# Side-chain changes in a nanobody designed against an Adlercreutzia RyR domain-containing protein

The target is a RyR domain-containing protein from Adlercreutzia.

Target sequence, possibly a single domain: MLPFSYSCAAFTASEVECLAILEHRRWLRERQHAGWRYGVMKDVATKRSPYLVPWEELPDRAKEWNRSAVRSIPSLLASVNLAVVK

Starting nanobody, numbered sequentially along the chain: QVQLQESGGGLVQAGGSLRLSCTVSGRSDGINLIGWFRQAAGKGREFVAAMLWLATTAYHTDSVKGRFTISKDSAKNTMYLQMNSLKPEDTAVYYCAHIKVFFGGGEPKLYFNWGQGTQVTVSS

Predicted starting complex, target first:
């Protein structure tokens, strides 16, 4: 990848990991503030989620959801002049 | 919510340089970028450059590649845009923007908080 060659540079693998962890921790804080707790199965009525665990305990699939979302940020930035809202 | 204060705009001849500053205050959780957009007369705002606030990774639009550099001084909570080899087409109001990335159950979304803008005018 050429550094900064087009509208966005891809994140390094280390950056993706750090940002995915940061996003998971933000999500945990938001969920807990809203009254959610750990539960074996997702249950909206009782506000339970199996993903309300530390990053180290997340299943690989859930970790990858966070990584994939982080990887999409450069593309979002590249398209921003059509999506910008004041 | 963060507050942004831009400075450093002005009039410069083609080939010259300017450095814009954006001082950031306030708090924001999660993944955040501070970046620069510009708006020429009669046009929409366009992305120029951005940097992750917690990292050194920078993003630039192709039209400024090699000429503009974004950087930060974390001790001063200040982001800089160094603009070199300026061209008349770089004339615009430059806006600092705080870009919050939100991952609420679907595709990531961007939320913007804008500074007041600073005029850059490049004469031929």
């Amino acid at each position: 990848m050429l550094p900064f060659s087009y509208s966005c540079a891809a994140f390094t693998a280390s950056e993706v990991e750090c940002l995915a962890i940061l996003e998971h921790r933000r999500w945990l804080r938001e969920r807990q503030h809203a009254g959610w707790r750990y539960g074996v199965m997702k249950d909206v009525a009782t506000k339970r989620s199996p993903y309300l665990v530390p990053w180290e305990e997340l299943p690989d699939r859930a970790k990858e959801w966070n990584r994939s979302a982080v990887r999409s940020i450069p593309s979002l930035l590249a398209s921003v002049n059509l999506a910008v809202v004041k | 919510q963060v507050q942004l204060q831009e400075s450093g705009g002005g009039l410069v001849q083609a080939g010259g340089s300017l450095r814009l500053s954006c001082t950031v205050s306030g708090r924001s959780d999660g993944i955040n970028l501070i970046g620069w957009f510009r708006q020429a007369a009669g046009k929409g705002r366009e992305f120029v450059a951005a940097m992750l606030w917690l990292a050194t990774t920078a993003y630039h639009t192709d039209s400024v590649k090699g000429r503009f550099t974004i950087s930060k001084d974390s001790a001063k909570n200040t982001m800089y845009l160094q603009m070199n080899s300026l061209k008349p087409e770089d004339t615009a109001v430059y806006y600092c923007a705080h870009i919050k990335v939100f991952f609420g159950g679907g595709e990531p979304k961007l939320y913007f908080n804008w500074g007041q803008g600073t005029q850059v005018t490049v004469s031929s």

All structures and binding effects described here are computed predictions, and none is an experimental measurement.

## Trial 1. Positions 29, 30 and 112

Changing D to I at position 29, G to K at position 30 and F to Y at position 112 is computed to be strongly unfavorable. In the starting binder, D29 forms a salt bridge with target R29, G30 grazes target L22 and R26, and F112 rests against target V80. The variant cannot be placed reliably, leaving the cause unresolved. The starting design remains the parent, the best design so far, on which the next trial builds.

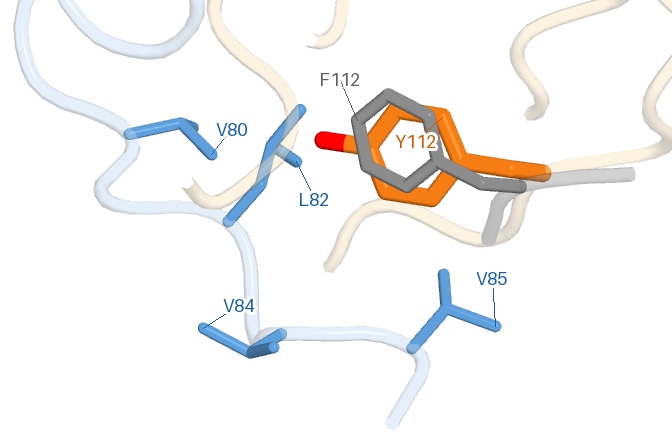
F to Y at position 112 beside target V80, L82, V84 and V85, with the old side chain gray, the new one orange and target residues blue. In every panel, a dashed line is a polar contact in that particular model; the description keeps to bonds found in a majority of the models.

## Trial 2. Positions 52 and 54

In CDR2, L to I at position 52 with L to Q at position 54 is computed to be favorable. Both positions keep their target partners, F11 and L19 for position 52 and L22 for position 54. The binder shifts, however, and its L33 now meets target L77, so the benefit may come from better overall seating on this hydrophobic surface. Both changes enter the parent.

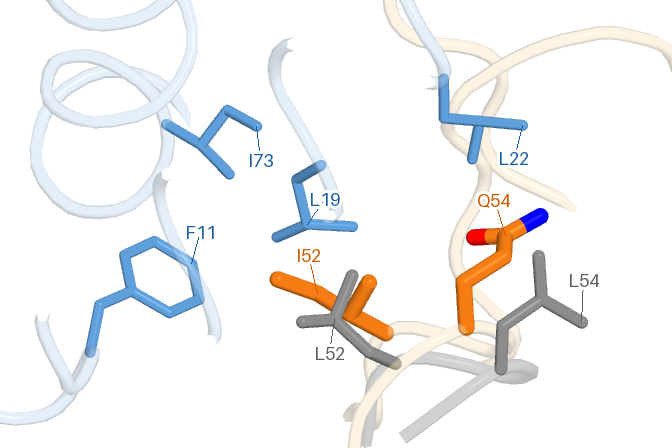
L to I at position 52 and L to Q at position 54, with target F11, L19, L22 and I73.

## Trial 3. Positions 31, 54 and 103

Together, I to F at position 31, Q to W at position 54 and F to Y at position 103 are computed to be strongly unfavorable. The parent's I31 lies against target L19, L22 and I73, its Q54 against target L22, and its F103 against target E23, A69 and I73. Enlarging all three may crowd the interface, although no dependable binding geometry emerges to confirm this.

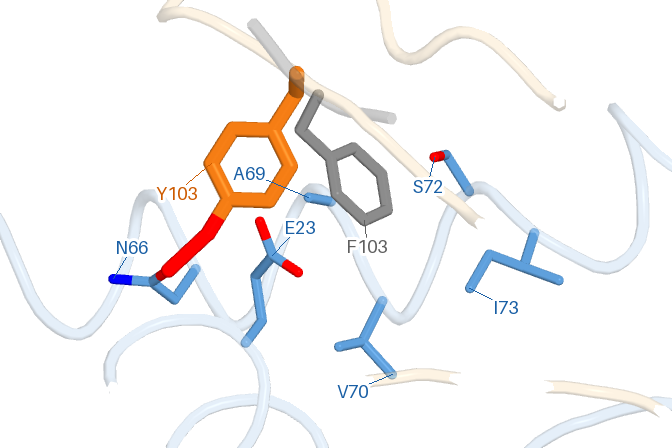
F to Y at position 103, near target E23, A69 and I73.

## Trial 4. Positions 31 and 108

The pairing of I to V at position 31 and P to E at position 108 is computed to be unfavorable. One carbon smaller, binder V31 only brushes target L19, L22 and I73, while binder E108 contacts target L76 more fully than proline does. Looser hydrophobic packing at position 31 is a plausible cost, as is placing a charge beside leucine.

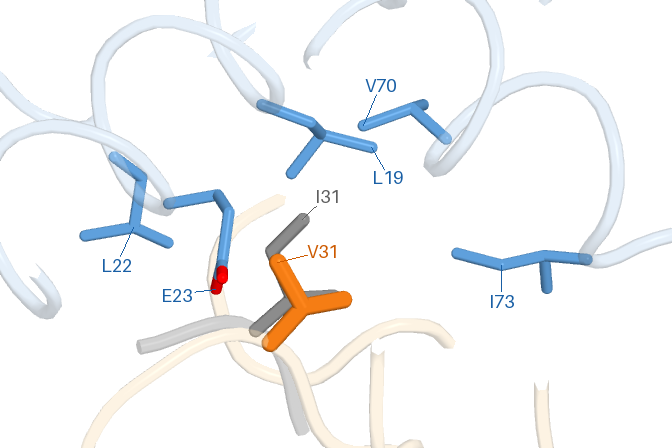
I to V at position 31, among target L19, L22 and I73.

## Trial 5. Positions 54 and 59

With Q to W at position 54 and Y to F at position 59, the result is computed to be unfavorable. Binder W54 stays on target L22, and binder F59 reaches target C8, F11 and P74 as well as L77. Yet the nanobody moves, and its D29, L33 and F47 lose their packing against target R26, L77 and N81, respectively. These losses may outweigh the local gain.

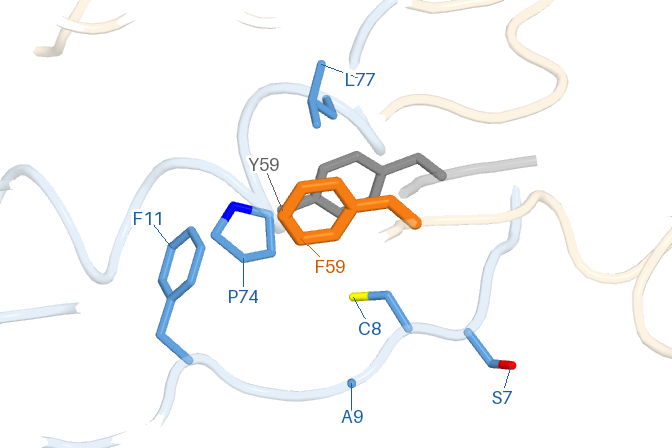
Y to F at position 59, with target C8, F11, P74 and L77.

## Trial 6. Positions 59 and 110

Combining Y to H at position 59 with L to D at position 110 is computed to be unfavorable. The parent's Y59 touches target L77, and its L110 covers target L76, L77 and V80. The variant's placement is uncertain, but aspartate would probably pay to shed water against that nonpolar patch.

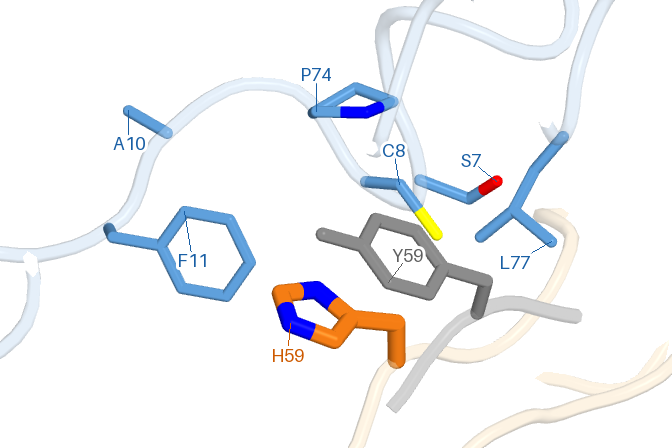
Y to H at position 59, beside target C8, F11, P74 and L77.

## Trial 7. Positions 29, 52 and 103

Three changes, D to W at position 29, I to F at position 52 and F to Y at position 103, are jointly computed to be unfavorable. Binder W29 touches target R29 without a salt bridge and leaves target R26. Binder F52 keeps target F11 but exchanges L19 for I73 and L77, while binder Y103 loses target I73. The larger side chains redistribute contacts, and none can be blamed alone.

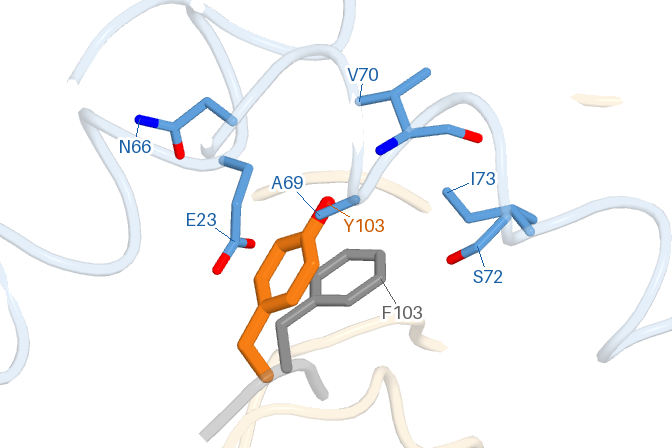
F to Y at position 103, alongside target E23, A69 and I73.

## Trial 8. Positions 101, 102 and 104

In CDR3, V to I at position 101, F to M at position 102 and G to D at position 104 are together computed to be favorable. Binder I101 retains target I73, flexible M102 lies against target R26 where phenylalanine only skims it, and binder D104 has no consistent partner. Backbone hydrogen bonds appear from binder T56 to target E15 and binder F103 to target E23, and binder T57 meets target A9. This suggests a better fit across two loops. All three changes are carried forward.

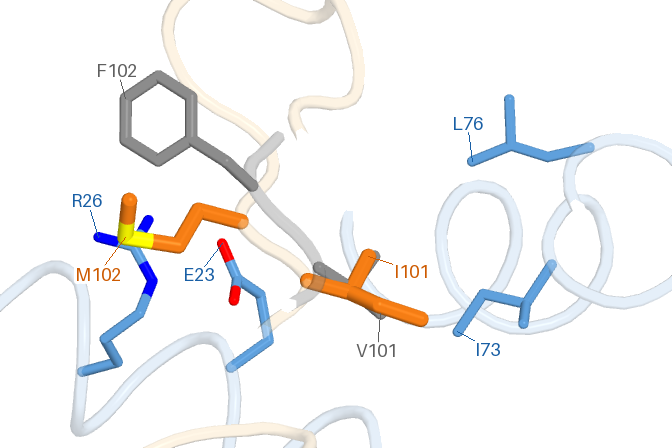
V to I at position 101 and F to M at position 102, with target E23, R26, I73 and L76.

## Trial 9. Positions 31, 59 and 101

The set of I to G at position 31, Y to F at position 59 and I to L at position 101 is computed to be strongly unfavorable. The parent's I31 contacts target L19 and I73, its Y59 target F4, and its I101 target I73. No reliable complex is predicted. Glycine removes the hydrophobic side chain at position 31, a likely cost given trial 4.

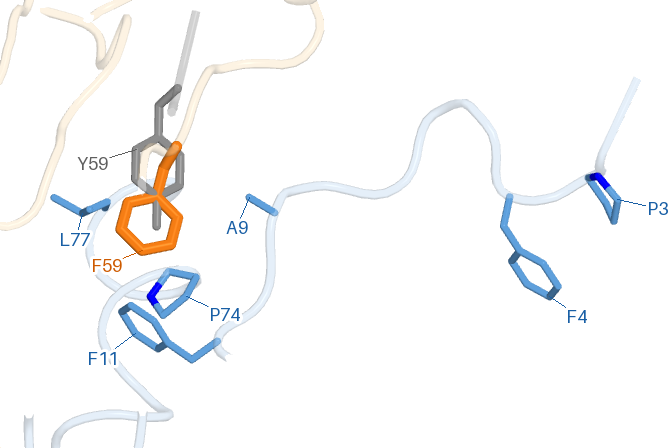
Y to F at position 59, near target F4, F11, P74 and L77.

## Trial 10. Positions 30 and 103

Changing G to S at position 30 and F to V at position 103 is computed to be unfavorable. Binder S30 engages target R26, and binder V103 preserves the ring's partners and the backbone hydrogen bond. Binder D29 trades its salt bridge with target R29 for a backbone hydrogen bond, while binder K100 pairs with target E30. The contacts give no clear explanation, though valine may fill the site less completely.

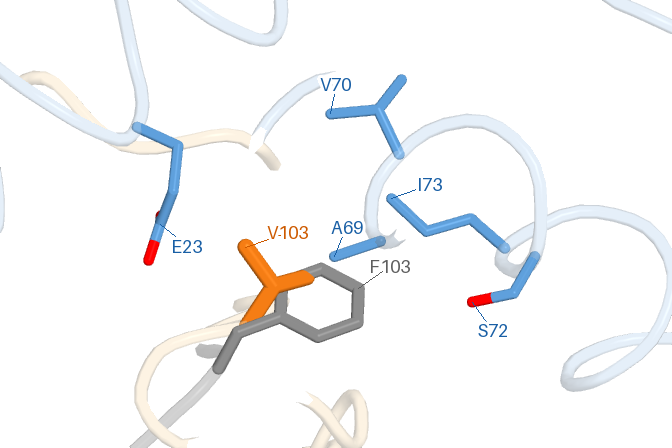
F to V at position 103, with target E23, A69 and I73.

## Trial 11. Positions 54 and 102

The effect of Q to F at position 54 plus M to E at position 102 is computed to be about neutral. Binder F54 extends from target L22 to C18 and L19, and binder E102 adds a salt bridge to target R26. The extra contacts bring no clear gain, perhaps because charges must give up water to pair. The parent is kept.

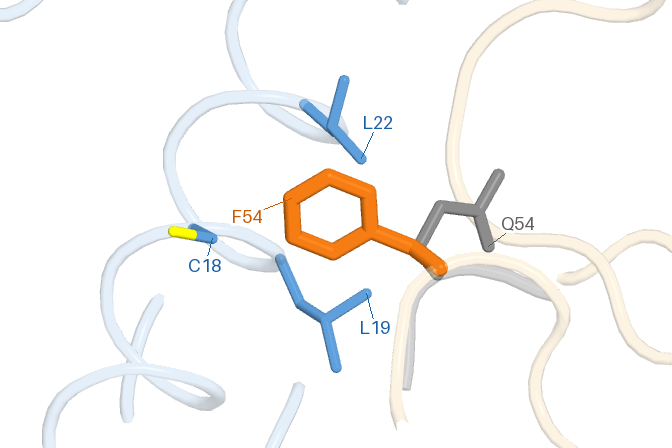
Q to F at position 54, beside target C18, L19 and L22.

## Trial 12. Positions 29 and 101

When D to E at position 29 accompanies I to Y at position 101, the outcome is computed to be unfavorable. Binder E29 keeps the salt bridge to target R29 but leaves R26. Binder Y101 touches target I73 and L76 and hydrogen-bonds to the backbone of A69. Meanwhile binder F103 loses target I73, suggesting that the tyrosine displaces its neighbor.

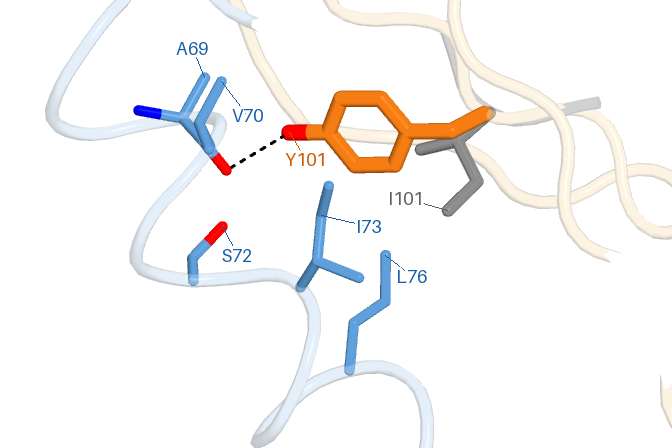
I to Y at position 101, among target A69, I73 and L76.

## Trial 13. Positions 29, 110 and 112

Taken together, D to I at position 29, L to Y at position 110 and F to L at position 112 are computed to be roughly neutral. Binder I29 lies against target R26 and R29 with no salt bridge. Binder Y110 loosens contact with target L76 and V80, while binder L112 picks up target V85. The salt bridge thus appears dispensable here, although compensation is possible. The parent stands.

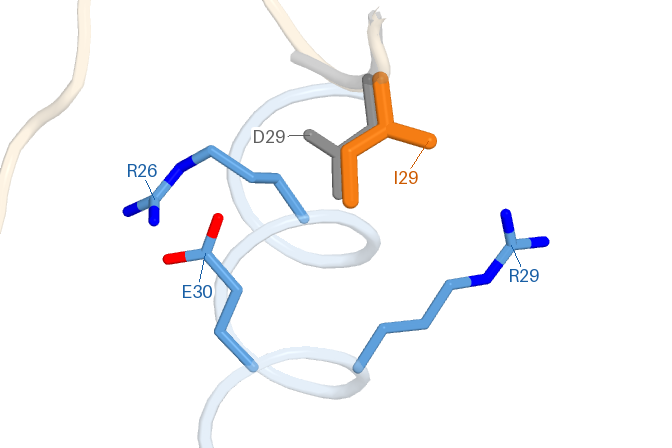
D to I at position 29, near target R26, R29 and E30.

## Trial 14. Positions 55, 101 and 102

Introducing A to G at position 55, I to P at position 101 and M to P at position 102 is computed to be strongly unfavorable. Binder P101 still reaches target I73, but binder G55 loses target E15 and binder P102 loses target R26. The nanobody shifts, and its T56 no longer hydrogen-bonds to target E15. Consecutive prolines may distort CDR3, and glycine may loosen CDR2.

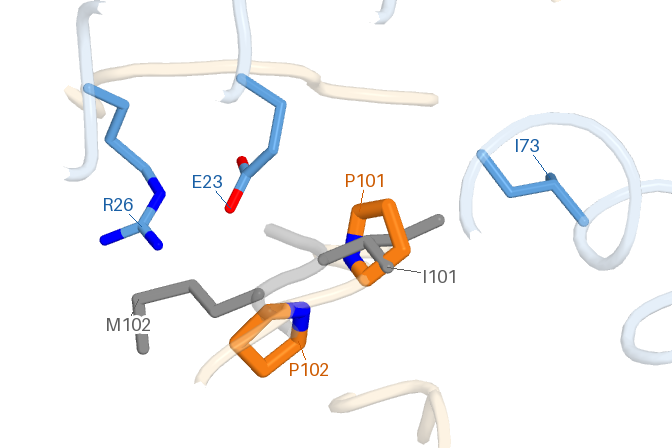
I to P at position 101 and M to P at position 102, with target E23, R26 and I73.

## Trial 15. Positions 100 and 101

K to E at position 100, combined with I to V at position 101, is computed to be unfavorable. Despite its opposite charge, binder E100 loses lysine's faint contact with target R26. Binder V101 keeps target I73, but two gains of trial 8 disappear: binder F103's backbone hydrogen bond to target E23 and binder T57's contact with target A9. Isoleucine may support that arrangement, though its role is not isolated.

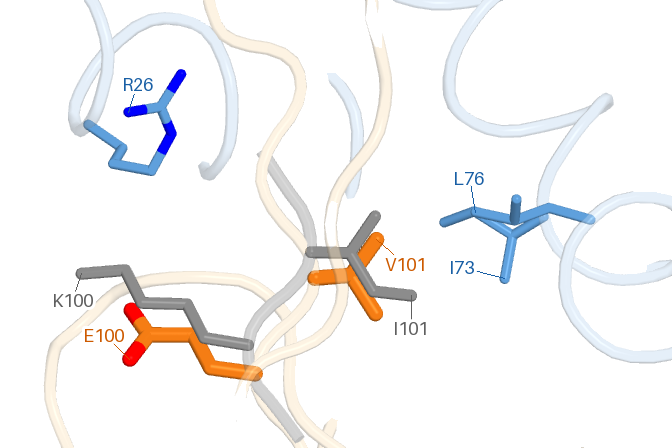
K to E at position 100 and I to V at position 101, with target R26, I73 and L76.

## Trial 16. Positions 32 and 100

Changing N to T at position 32 and K to L at position 100 is computed to be favorable. Before and after, position 32 has no stable target partner and position 100 only grazes target R26, so the contacts do not explain the gain. Removing a positive charge near arginine might help. Both changes join the parent.

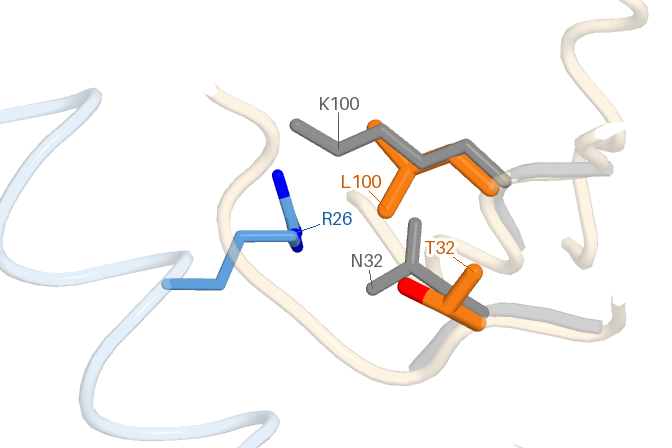
N to T at position 32 and K to L at position 100, with target R26.

## Trial 17. Positions 30 and 59

For G to I at position 30 with Y to F at position 59, the effect is computed to be about neutral. Binder I30 makes fuller contact with target R26, and the ring at position 59 keeps target L77 while swapping F4 and C8 for Y6 and P74. The tyrosine hydroxyl seems inessential in this setting. Neither change is retained.

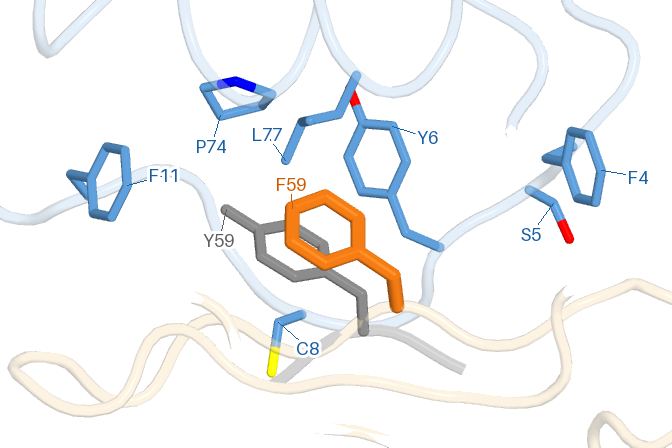
Y to F at position 59, among target F4, Y6, C8, P74 and L77.

## Trial 18. Positions 52, 103 and 110

The combination of I to V at position 52, F to V at position 103 and L to I at position 110 is computed to be strongly unfavorable. Binder V52 keeps target F11 and L19, and binder I110 settles against target L76, but binder V103 loses target I73 and the nanobody moves. Shrinking two hydrophobic side chains at once may leave the interface underfilled.

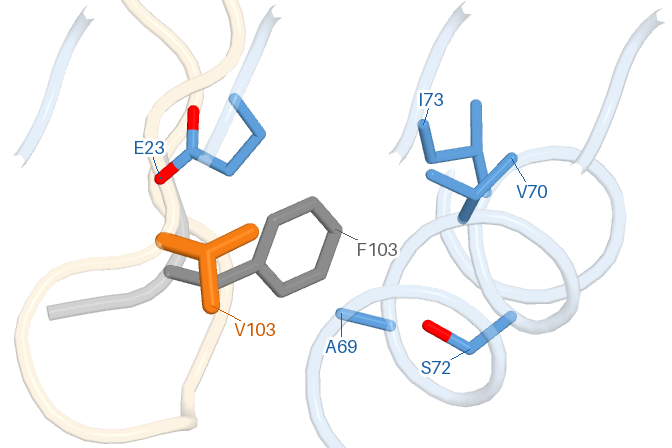
F to V at position 103, beside target E23, A69 and I73.

## The final design and what the predictions favor

The best design is that of trial 16, carrying T32, I52, Q54, L100, I101, M102 and D104. Relative to the start, this set is computed to be strongly favorable, although the interface is predicted with only moderate confidence.

Final sequence: QVQLQESGGGLVQAGGSLRLSCTVSGRSDGITLIGWFRQAAGKGREFVAAMIWQATTAYHTDSVKGRFTISKDSAKNTMYLQMNSLKPEDTAVYYCAHILIMFDGGEPKLYFNWGQGTQVTVSS

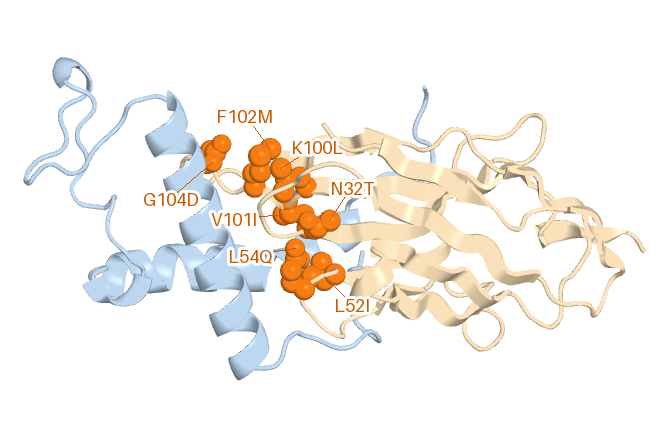
The whole final complex, with the target pale blue, the binder pale orange and side chains that differ from the start as orange spheres.

The predictions favor closely fitted hydrophobic side chains over target F11, L19, L22 and I73: isoleucine at binder positions 31, 52 and 101, and phenylalanine at 103. Binder L33 and an aromatic ring at position 59 cover target L77, while position 54 accepts glutamine or phenylalanine against target L22.

Around this core, the favored design has hydrogen bonds from binder T56 to target E15 and from the binder's F103 backbone to target E23. Near target R26 and R29, it carries neutral L100 and M102 and acidic D29 and D104, the last forming a salt bridge with R26 in the final model. An added salt bridge, however, does not guarantee a predicted gain.

The predictions argue against shrinking positions 31 or 103, enlarging several packed side chains together, placing charge against target L76, L77 and V80, and putting prolines at binder positions 101 and 102. Because every trial combines changes, these preferences remain inferences about the individual positions.